# Supplementary Note: Side-Chain Changes in a Minibinder Against Acireductone Dioxygenase

The target is acireductone dioxygenase (ARD) from *Pseudomonas*.

Target sequence: MSSLFVYHVSSPEVPLKVLNHLEDIAPTLAEQGITFERWPVSAAVAAGGSSEQVLASCQASLEQLARQRQVSVQQVISLDRPAEAGVGLLSEEHHHAGDEVRWFVAGRGLLYLRKEEYVYAVLCEKHDLISLPAGTAQWFDVGEHPYLVAIRLSASADELRAVVSGDGLASRFPRLDD

Starting binder sequence: MKEEIMRGHWRLIREAKRKGFPDEELNELLREQDEAFDELDELEEAGEFKEEDLEKLQRRYERRIKRRAQ

Folding the sequences together gives this model.
Amino acid sequence: MSSLFVYHVSSPEVPLKVLNHLEDIAPTLAEQGITFERWPVSAAVAAGGSSEQVLASCQASLEQLARQRQVSVQQVISLDRPAEAGVGLLSEEHHHAGDEVRWFVAGRGLLYLRKEEYVYAVLCEKHDLISLPAGTAQWFDVGEHPYLVAIRLSASADELRAVVSGDGLASRFPRLDD
Amino acid sequence: MKEEIMRGHWRLIREAKRKGFPDEELNELLREQDEAFDELDELEEAGEFKEEDLEKLQRRYERRIKRRAQ
């Protein structure tokens, strides 16, 4: 079940809001320019499969999504055990030069978004699609035993290069396993 | 009710992690959780699910955790 936790940057211990329904989560994120929606996964996809296996299983949906949003697949995140940090897995505050669409195909991950003095923790799960505008300060936590498949789409691969920023705030906020 | 059961499933996964279940066992539980939540969503959208159906899914999941912990 997808969830949204809203914090003030000064108070990572207690959220200001906790929302557990799409009809509450989506409008709240939309106020910040973040589109959050359900994009159903019809294929049975297990975490840990290769990028090729994931893409083959989701081909029809990805073709539709790519045409609708004028984006293409840039990275498949597929994890079923601890992994090194990488593009799209960066737990430090960063942003990207271009817009990103992230589609969750299996499992879950905790996506943090910082907007001024507020922090939005989005528990993204299978069927979730999130559209992140260029320059959105973010970090992503997959837990100590990751289990997820997520597909990152954009206009080009170069637009998804992480630009590390911030002042270490990310480490103060709850992790997926907490 | 649905939310409470879904959060209960998450607590059981955390317990399995704490007990040191091997990766392959955790992955099976997590895959089954995705499938169970899809079933709950489908039943809810169709207006066909009953509280008994939710409890059956929860008990089945709990038995798997307990069996693997022994």
């Amino acid at each position: 079940m997808s969830s949204l936790f809203v914090y003030h940057v000064s108070s990572p211990e207690v959220p200001l809001k906790v929302l557990n329904h799409l009809e509450d989560i989506a409008p709240t994120l939309a106020e910040q320019g973040i589109t959050f929606e359900r994009w159903p996964v019809s294929a049975a996809v297990a975490a840990g499969g290769s990028s090729e296996q994931v893409l083959a299983s989701c081909q029809a949906s990805l073709e539709q999504l790519a045409r609708q949003r004028q984006v293409s697949v840039q990275q498949v995140i597929s994890l079923d055990r601890p992994a090194e940090a990488g593009v799209g897995l960066l737990s430090e505050e960063h942003h990207h030069a271009g817009d990103e669409v992230r589609w969750f195909v299996a499992g879950r991950g905790l996506l943090y978004l910082r907007k001024e003095e507020y922090v939005y923790a989005v528990l993204c799960e299978k069927h979730d699609l999130i559209s992140l505008p260029a320059g959105t300060a973010q970090w992503f936590d997959v837990g100590e035993h990751p289990y997820l498949v997520a597909i990152r789409l954009s206009a080009s691969a170069d637009e998804l290069r992480a630009v590390v920023s911030g002042d270490g705030l990310a480490s103060r906020f709850p992790r997926l396993d907490d | 009710m649905k939310e409470e059961i879904m959060r209960g499933h998450w607590r059981l996964i955390r317990e399995a992690k704490r007990k040191g279940f091997p990766d392959e066992e955790l992955n099976e539980l997590l895959r089954e959780q995705d499938e169970a939540f899809d079933e709950l969503d489908e039943l809810e959208e169709a207006g066909e699910f009953k509280e008994e159906d939710l409890e059956k899914l929860q008990r089945r999941y709990e038995r798997r955790i307990k069996r693997r912990a022994q």

Every structure and every binding outcome below is computed; none of these binders has been made or tested in the laboratory.

## Helix 2 against D80 and H145

The first mutant carries two changes, R14H in helix 1 and N27R in helix 2, and its baseline is the starting design. Put simply, R14H and N27R together are predicted to make this binder stick to the target far less tightly, so the baseline stays as it is. In the baseline, the binder's R14 only grazes the target's D177 and D178. N27 does much more: it hydrogen-bonds to the side chain and backbone of the target's D80 and to H145, and also rests against Y147. The model finds no reliable placement for the mutant, so its new contacts cannot be read. A likely problem is the bulk of arginine where a compact asparagine had fitted, but the two changes are not separated here.

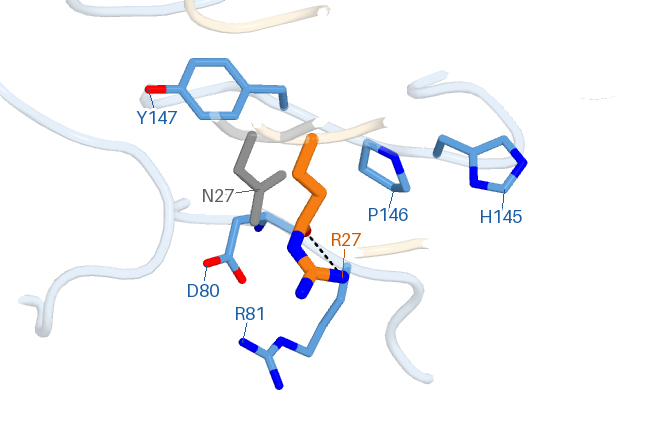
Close-up of N27R with the old side chain in gray, the new one in orange and the target's D80, R81, H145, P146 and Y147 in blue. Each close-up shows one of several predicted models, with close polar atoms joined by dashes; the text follows the consensus of the predictions, so the two can differ.

The next mutant combines D23E and L26I, both in helix 2. Modeling suggests that, upon D23E and L26I, the binder loses much of its affinity for the target, and neither change is kept. In the baseline, both residues sit against the target's H145, D23 with a hydrogen bond and L26 through nonpolar contact. Again the model cannot place the mutant dependably. Both changes are conservative: glutamate keeps the negative charge but is longer, and isoleucine keeps the nonpolar character but branches closer to the backbone. The inference is that shape matters near H145, though the pair does not show which change does the damage.

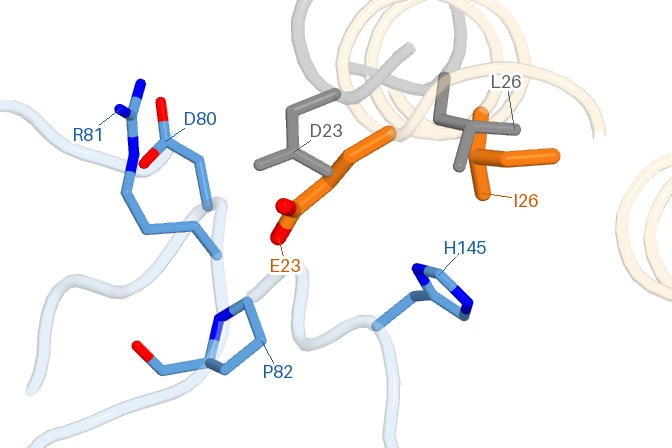
Close-up of D23E and L26I beside the target's D80, R81, P82 and H145.

## Helix 2 against Y147

A single change, L30P, comes next, in the middle of helix 2. Following L30P, the modelled binder–target complex shows severely impaired binding, and the baseline is unchanged. L30 packs on the target's Y147 in the baseline, while the mutant has no trustworthy pose to compare. Proline is poorly tolerated inside helices, so the probable reason is a disturbed helix 2, which would affect many contacts besides this one.

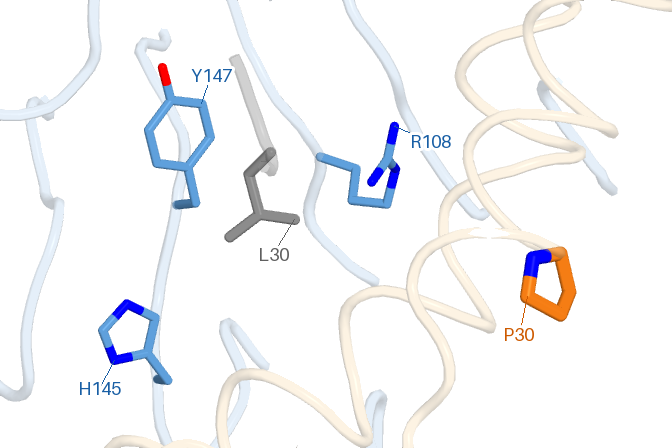
Close-up of L30P, laid onto the earlier design's pose, near the target's R108, H145 and Y147.

The following mutant joins K17S in helix 1 to L30N in helix 2. Re: K17S and L30N on this binder — it is predicted to bind the target more tightly, and both changes carry forward into a new baseline. K17 had formed a salt bridge with the target's D177; S17 gives that up and merely brushes H145. At position 30, asparagine still packs on Y147 and adds a hydrogen bond to the target's R108. Elsewhere, the binder's D23 now also packs on R81. The polar side chain of N30 plausibly suits this mixed surface better than leucine, but the gain belongs to the pair and cannot be divided between them.

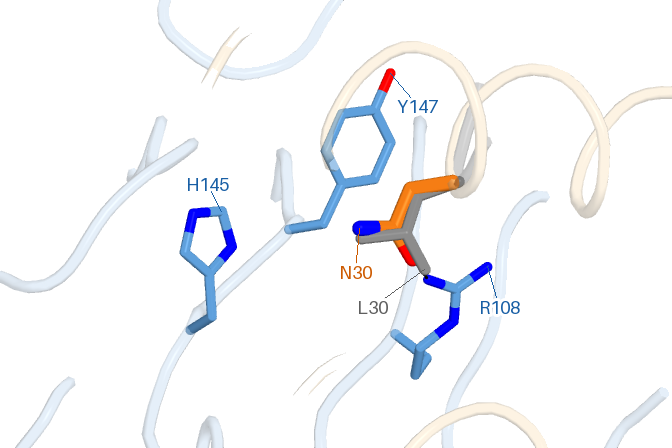
Close-up of L30N with the target's R108, H145 and Y147.

R31, the neighbor of N30 in helix 2, is then changed in the mutant R31Q. Put simply, R31Q is predicted to make this binder stick to the target less tightly, and the baseline holds. Both the old arginine and the new glutamine make only light contact with the target's Y147, so the local contacts do not explain the result. Away from the change, W10 of the binder loses its packing on the target's L176. Glutamine is shorter and lacks arginine's positive charge, and either difference may contribute.

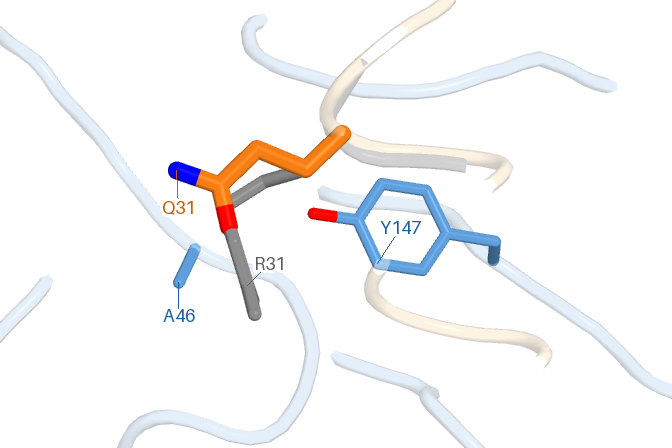
Close-up of R31Q near the target's A46 and Y147.

## The N20, D80 and R38 contacts

Near the start of helix 1, the next mutant is E3K. Modeling suggests that, upon E3K, the binder loses affinity for the target, so E3 remains in the baseline. E3 packs on the target's N20 and hydrogen-bonds to it; K3 keeps the packing but not the hydrogen bond. The change also swaps a negative charge for a positive one, and this reversal is a plausible reason for the loss, although no listed contact shows a direct clash of charges.

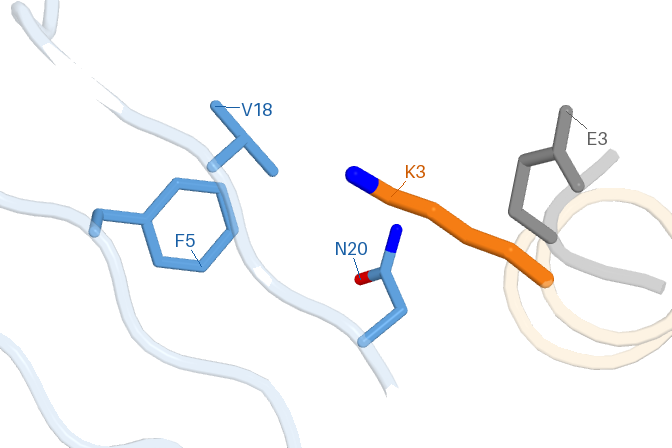
Close-up of E3K, with the old binder laid onto the new pose, near the target's F5, V18 and N20.

Position 27 in helix 2 returns with a different side chain, in the mutant N27S. Following N27S, the binder–target complex shows improved binding in the model, and S27 joins the baseline. The baseline asparagine hydrogen-bonds to the side chain and backbone of the target's D80 and packs on D80 and Y147. Serine keeps only the backbone hydrogen bond and the packing on D80. The surroundings shift too: the binder's R7 gains a hydrogen bond to the backbone of L176, W10 reaches L123 and I13 reaches H145, while M6 loses M1 of the target, D23 its hydrogen bond to H145, and Q33 its hydrogen bond to R108. A small polar residue may simply fit more easily against D80, letting helix 1 settle closer.

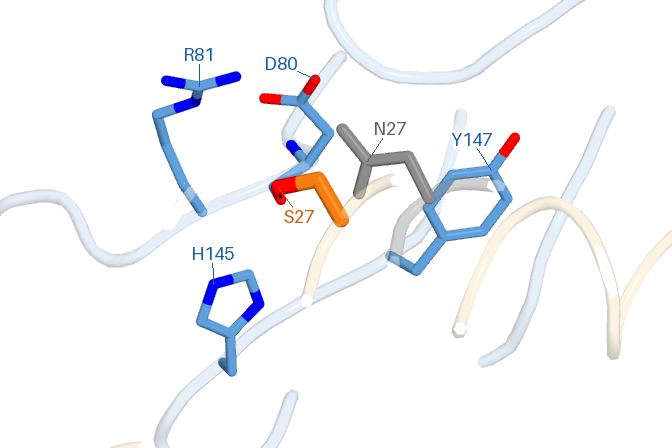
Close-up of N27S with the target's D80, R81, H145 and Y147.

Toward the far end of helix 2, the next mutant is E45R. Re: E45R on this binder — the model has it binding the target more tightly, and R45 is carried forward. E45 hardly meets the target's R38, whereas R45 packs against it despite the like charges. Meanwhile D38 of the binder gains a hydrogen bond to the target's H127 and D41 gains packing on M1, while R7 loses its hydrogen bond to the L176 backbone. The longer side chain offers more surface for packing, which may outweigh the repulsion; charge alone would have suggested the opposite outcome.

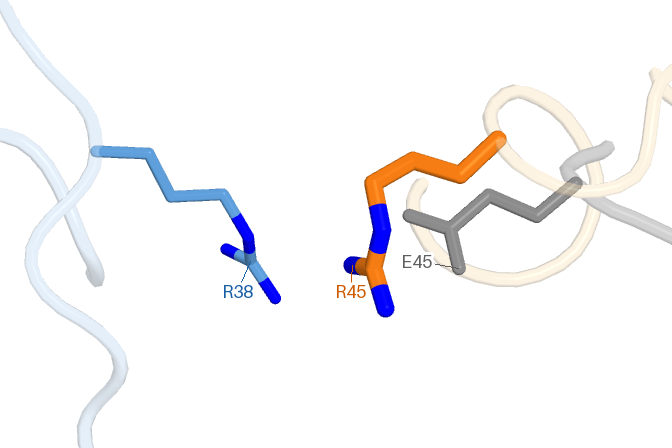
Close-up of E45R beside the target's R38.

## Helix 2 between R81 and Y147

The mutant D23N changes a residue that, in the current baseline, packs on both R81 and H145 of the target. Put simply, D23N is predicted to make this binder stick to the target far less tightly, and D23 stays. N23 touches the same two target residues, and N30 even gains a hydrogen bond to R108. Against that, W10 loses D177, I13 loses H145 and D41 loses M1. Asparagine is nearly the same size as aspartate but uncharged, so the likely cost is the loss of a negative charge beside the positive R81.

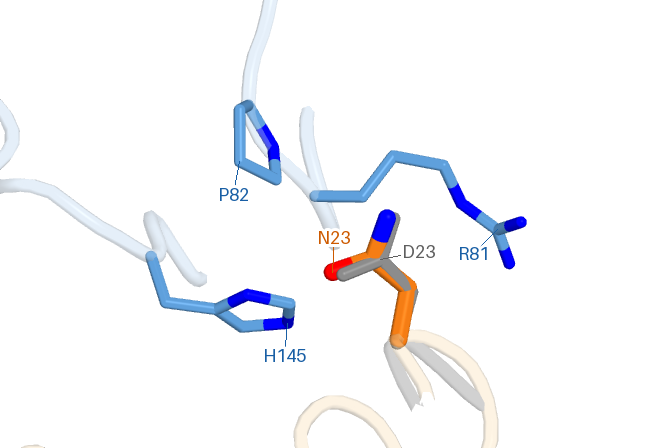
Close-up of D23N near the target's R81, P82 and H145.

R31Q is now tried again, on the improved baseline. Modeling suggests that, upon R31Q, the binder loses affinity for the target here as well, and R31 is retained. Arginine and glutamine both pack on the target's Y147, and the mutant even regains the hydrogen bond from R7 to the backbone of L176. The contacts therefore leave the loss unexplained. Arginine's greater length or its charge remains a reasonable, unproven explanation.

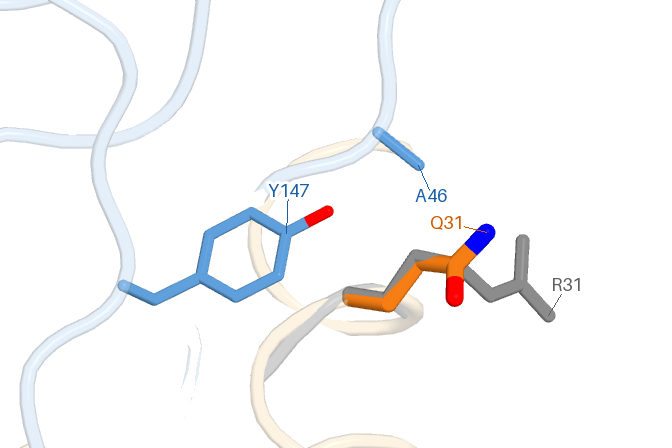
Close-up of R31Q on the later baseline, with the target's A46 and Y147.

## Helix 1 against R108, L123 and D177

The next mutant pairs W10F in helix 1 with L26V in helix 2. Following W10F and L26V, the predicted complex shows impaired binding, and the baseline keeps both original residues. W10 packs on the target's R108, L123, L176 and D177; F10 holds on to all but L123. V26 still packs on H145, as leucine does. N30 gains a hydrogen bond to R108, but R11 loses its hydrogen bond to the backbone of D178, and R14 loses its packing on E144 and D177. The smaller aromatic ring probably fills this surface less well, though the part played by L26V is unclear.

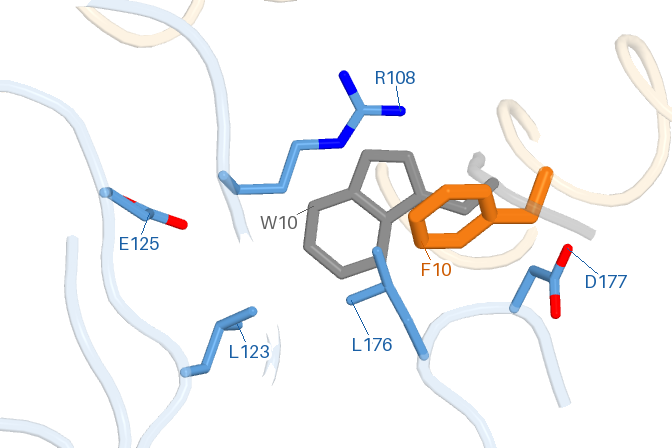
Close-up of W10F, from the mutant that also carries L26V, with the target's R108, L123, E125, L176 and D177.

W10F is then tested alone. Re: W10F on this binder — it is expected to bind the target more loosely than the baseline, which stands. Here F10 packs only on L176 and D177, losing both R108 and L123. The same contacts of R11 and R14 disappear as in the paired mutant. This isolates the tryptophan change as harmful in the model, and the reduced size of the ring is the simplest explanation, since phenylalanine is still aromatic.

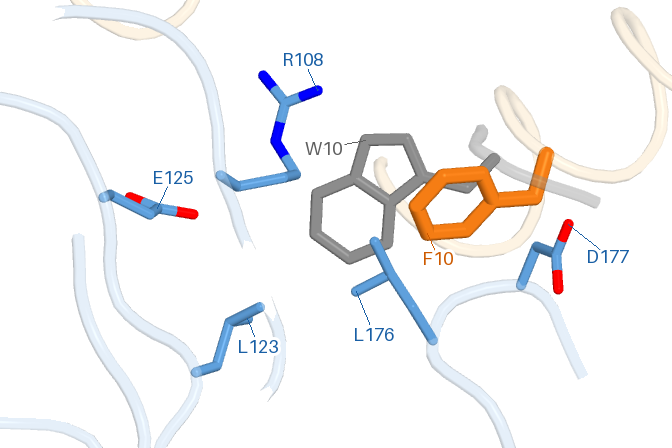
Close-up of W10F alone, with the target's R108, L123, E125, L176 and D177.

## N20, M1 and R81 at the edges

The mutant E3A returns to the start of helix 1. Put simply, E3A is predicted to make this binder stick to the target about as well as before, and the baseline is left as it is. In this baseline, E3 packs on the target's F5 and V18 and hydrogen-bonds to N20; A3 retains only the packing on F5. The hydrogen bond thus appears to add little overall. Since removing the negative charge is tolerated while E3K was not, the added positive charge looks like the more probable fault in that earlier mutant.

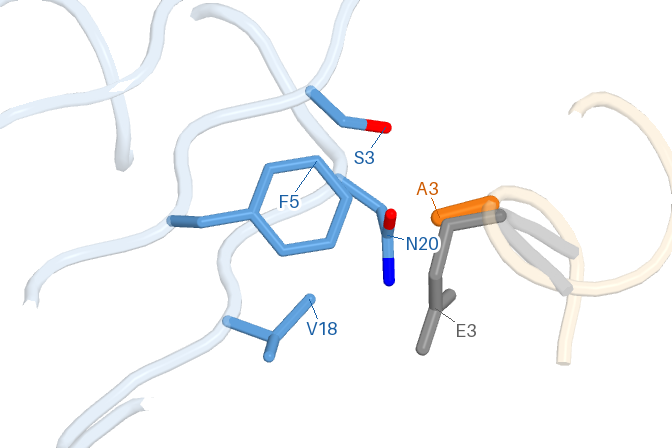
Close-up of E3A with the target's S3, F5, V18 and N20.

Another mutant couples R31Q with E44D, both in helix 2. Modeling suggests that, upon R31Q and E44D, the binder loses affinity for the target, and neither change is adopted. Q31 still packs on Y147, as the arginine does. E44 packs on the target's M1, but the shorter D44 has no lasting contact with the target. That lost packing may add to the cost, yet R31Q is already unfavorable alone, so the effect of E44D remains unresolved.

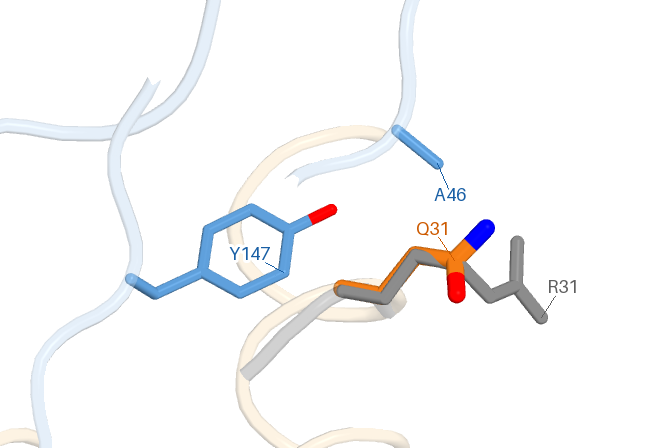
Close-up of R31Q, from the mutant that also carries E44D, with the target's A46 and Y147.

D23 is changed once more in the mutant D23Y. Following D23Y, the modelled complex shows severely impaired binding, and D23 is kept. Y23 still packs on R81 but exchanges H145 for P82. S17 gains packing and a hydrogen bond to H145, and S27 gains a hydrogen bond to D80, while R11 loses its hydrogen bond to the D178 backbone and R14 its packing on E144 and D177. Tyrosine is both larger and uncharged, so it plausibly fails on two counts at a site that seems to favor a compact negative residue.

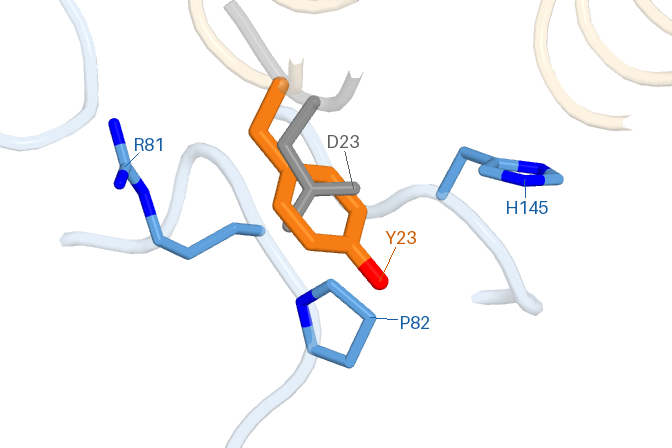
Close-up of D23Y with the target's R81, P82 and H145.

## The resulting interface

The overall best is the baseline that contains K17S, L30N, N27S and E45R. It is predicted to bind far more tightly than the starting design.

Final binder sequence: MKEEIMRGHWRLIREASRKGFPDEELSELNREQDEAFDELDELERAGEFKEEDLEKLQRRYERRIKRRAQ

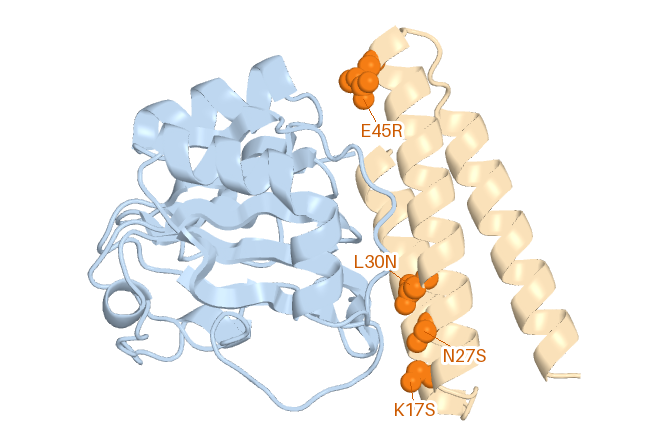
The whole final complex, with the target in pale blue, the binder in pale orange and the side chains changed from the start (K17S, L30N, N27S and E45R) as orange spheres.

## What this target wants from a binder

The predictions favor two helices that share the work. On helix 1, position 10 wants a large aromatic side chain: tryptophan covers R108, L123, L176 and D177, and phenylalanine is predicted to be worse both alone and alongside L26V. Nearby, the arginines at 11, 14 and 18 suit the acidic patch of E144, D177 and D178. Position 3 tolerates glutamate or alanine, but lysine is best avoided.

On helix 2, position 23 wants aspartate, short and negatively charged, beside R81 and H145. Asparagine and tyrosine both fare far worse in the model, as does glutamate, though only in combination with L26I. Leucine at 26 is a sensible choice against H145, but its replacements were never tested alone. Position 27 favors small, polar serine next to D80; arginine accompanies a large predicted loss, with R14H present as well. Position 30 accepts asparagine against Y147, supported only in company with K17S, and proline should be kept out of this helix.

Arginine is favored at 31, where glutamine is predicted to be worse each time, for reasons the contacts do not reveal. Arginine at 45 is also favored, even beside R38, a reminder that matching charges by eye is not enough. Finally, D34 and D38 offer negative charge and hydrogen bonding toward G107, K126 and H127; neither was varied, so keeping them is prudent rather than proven.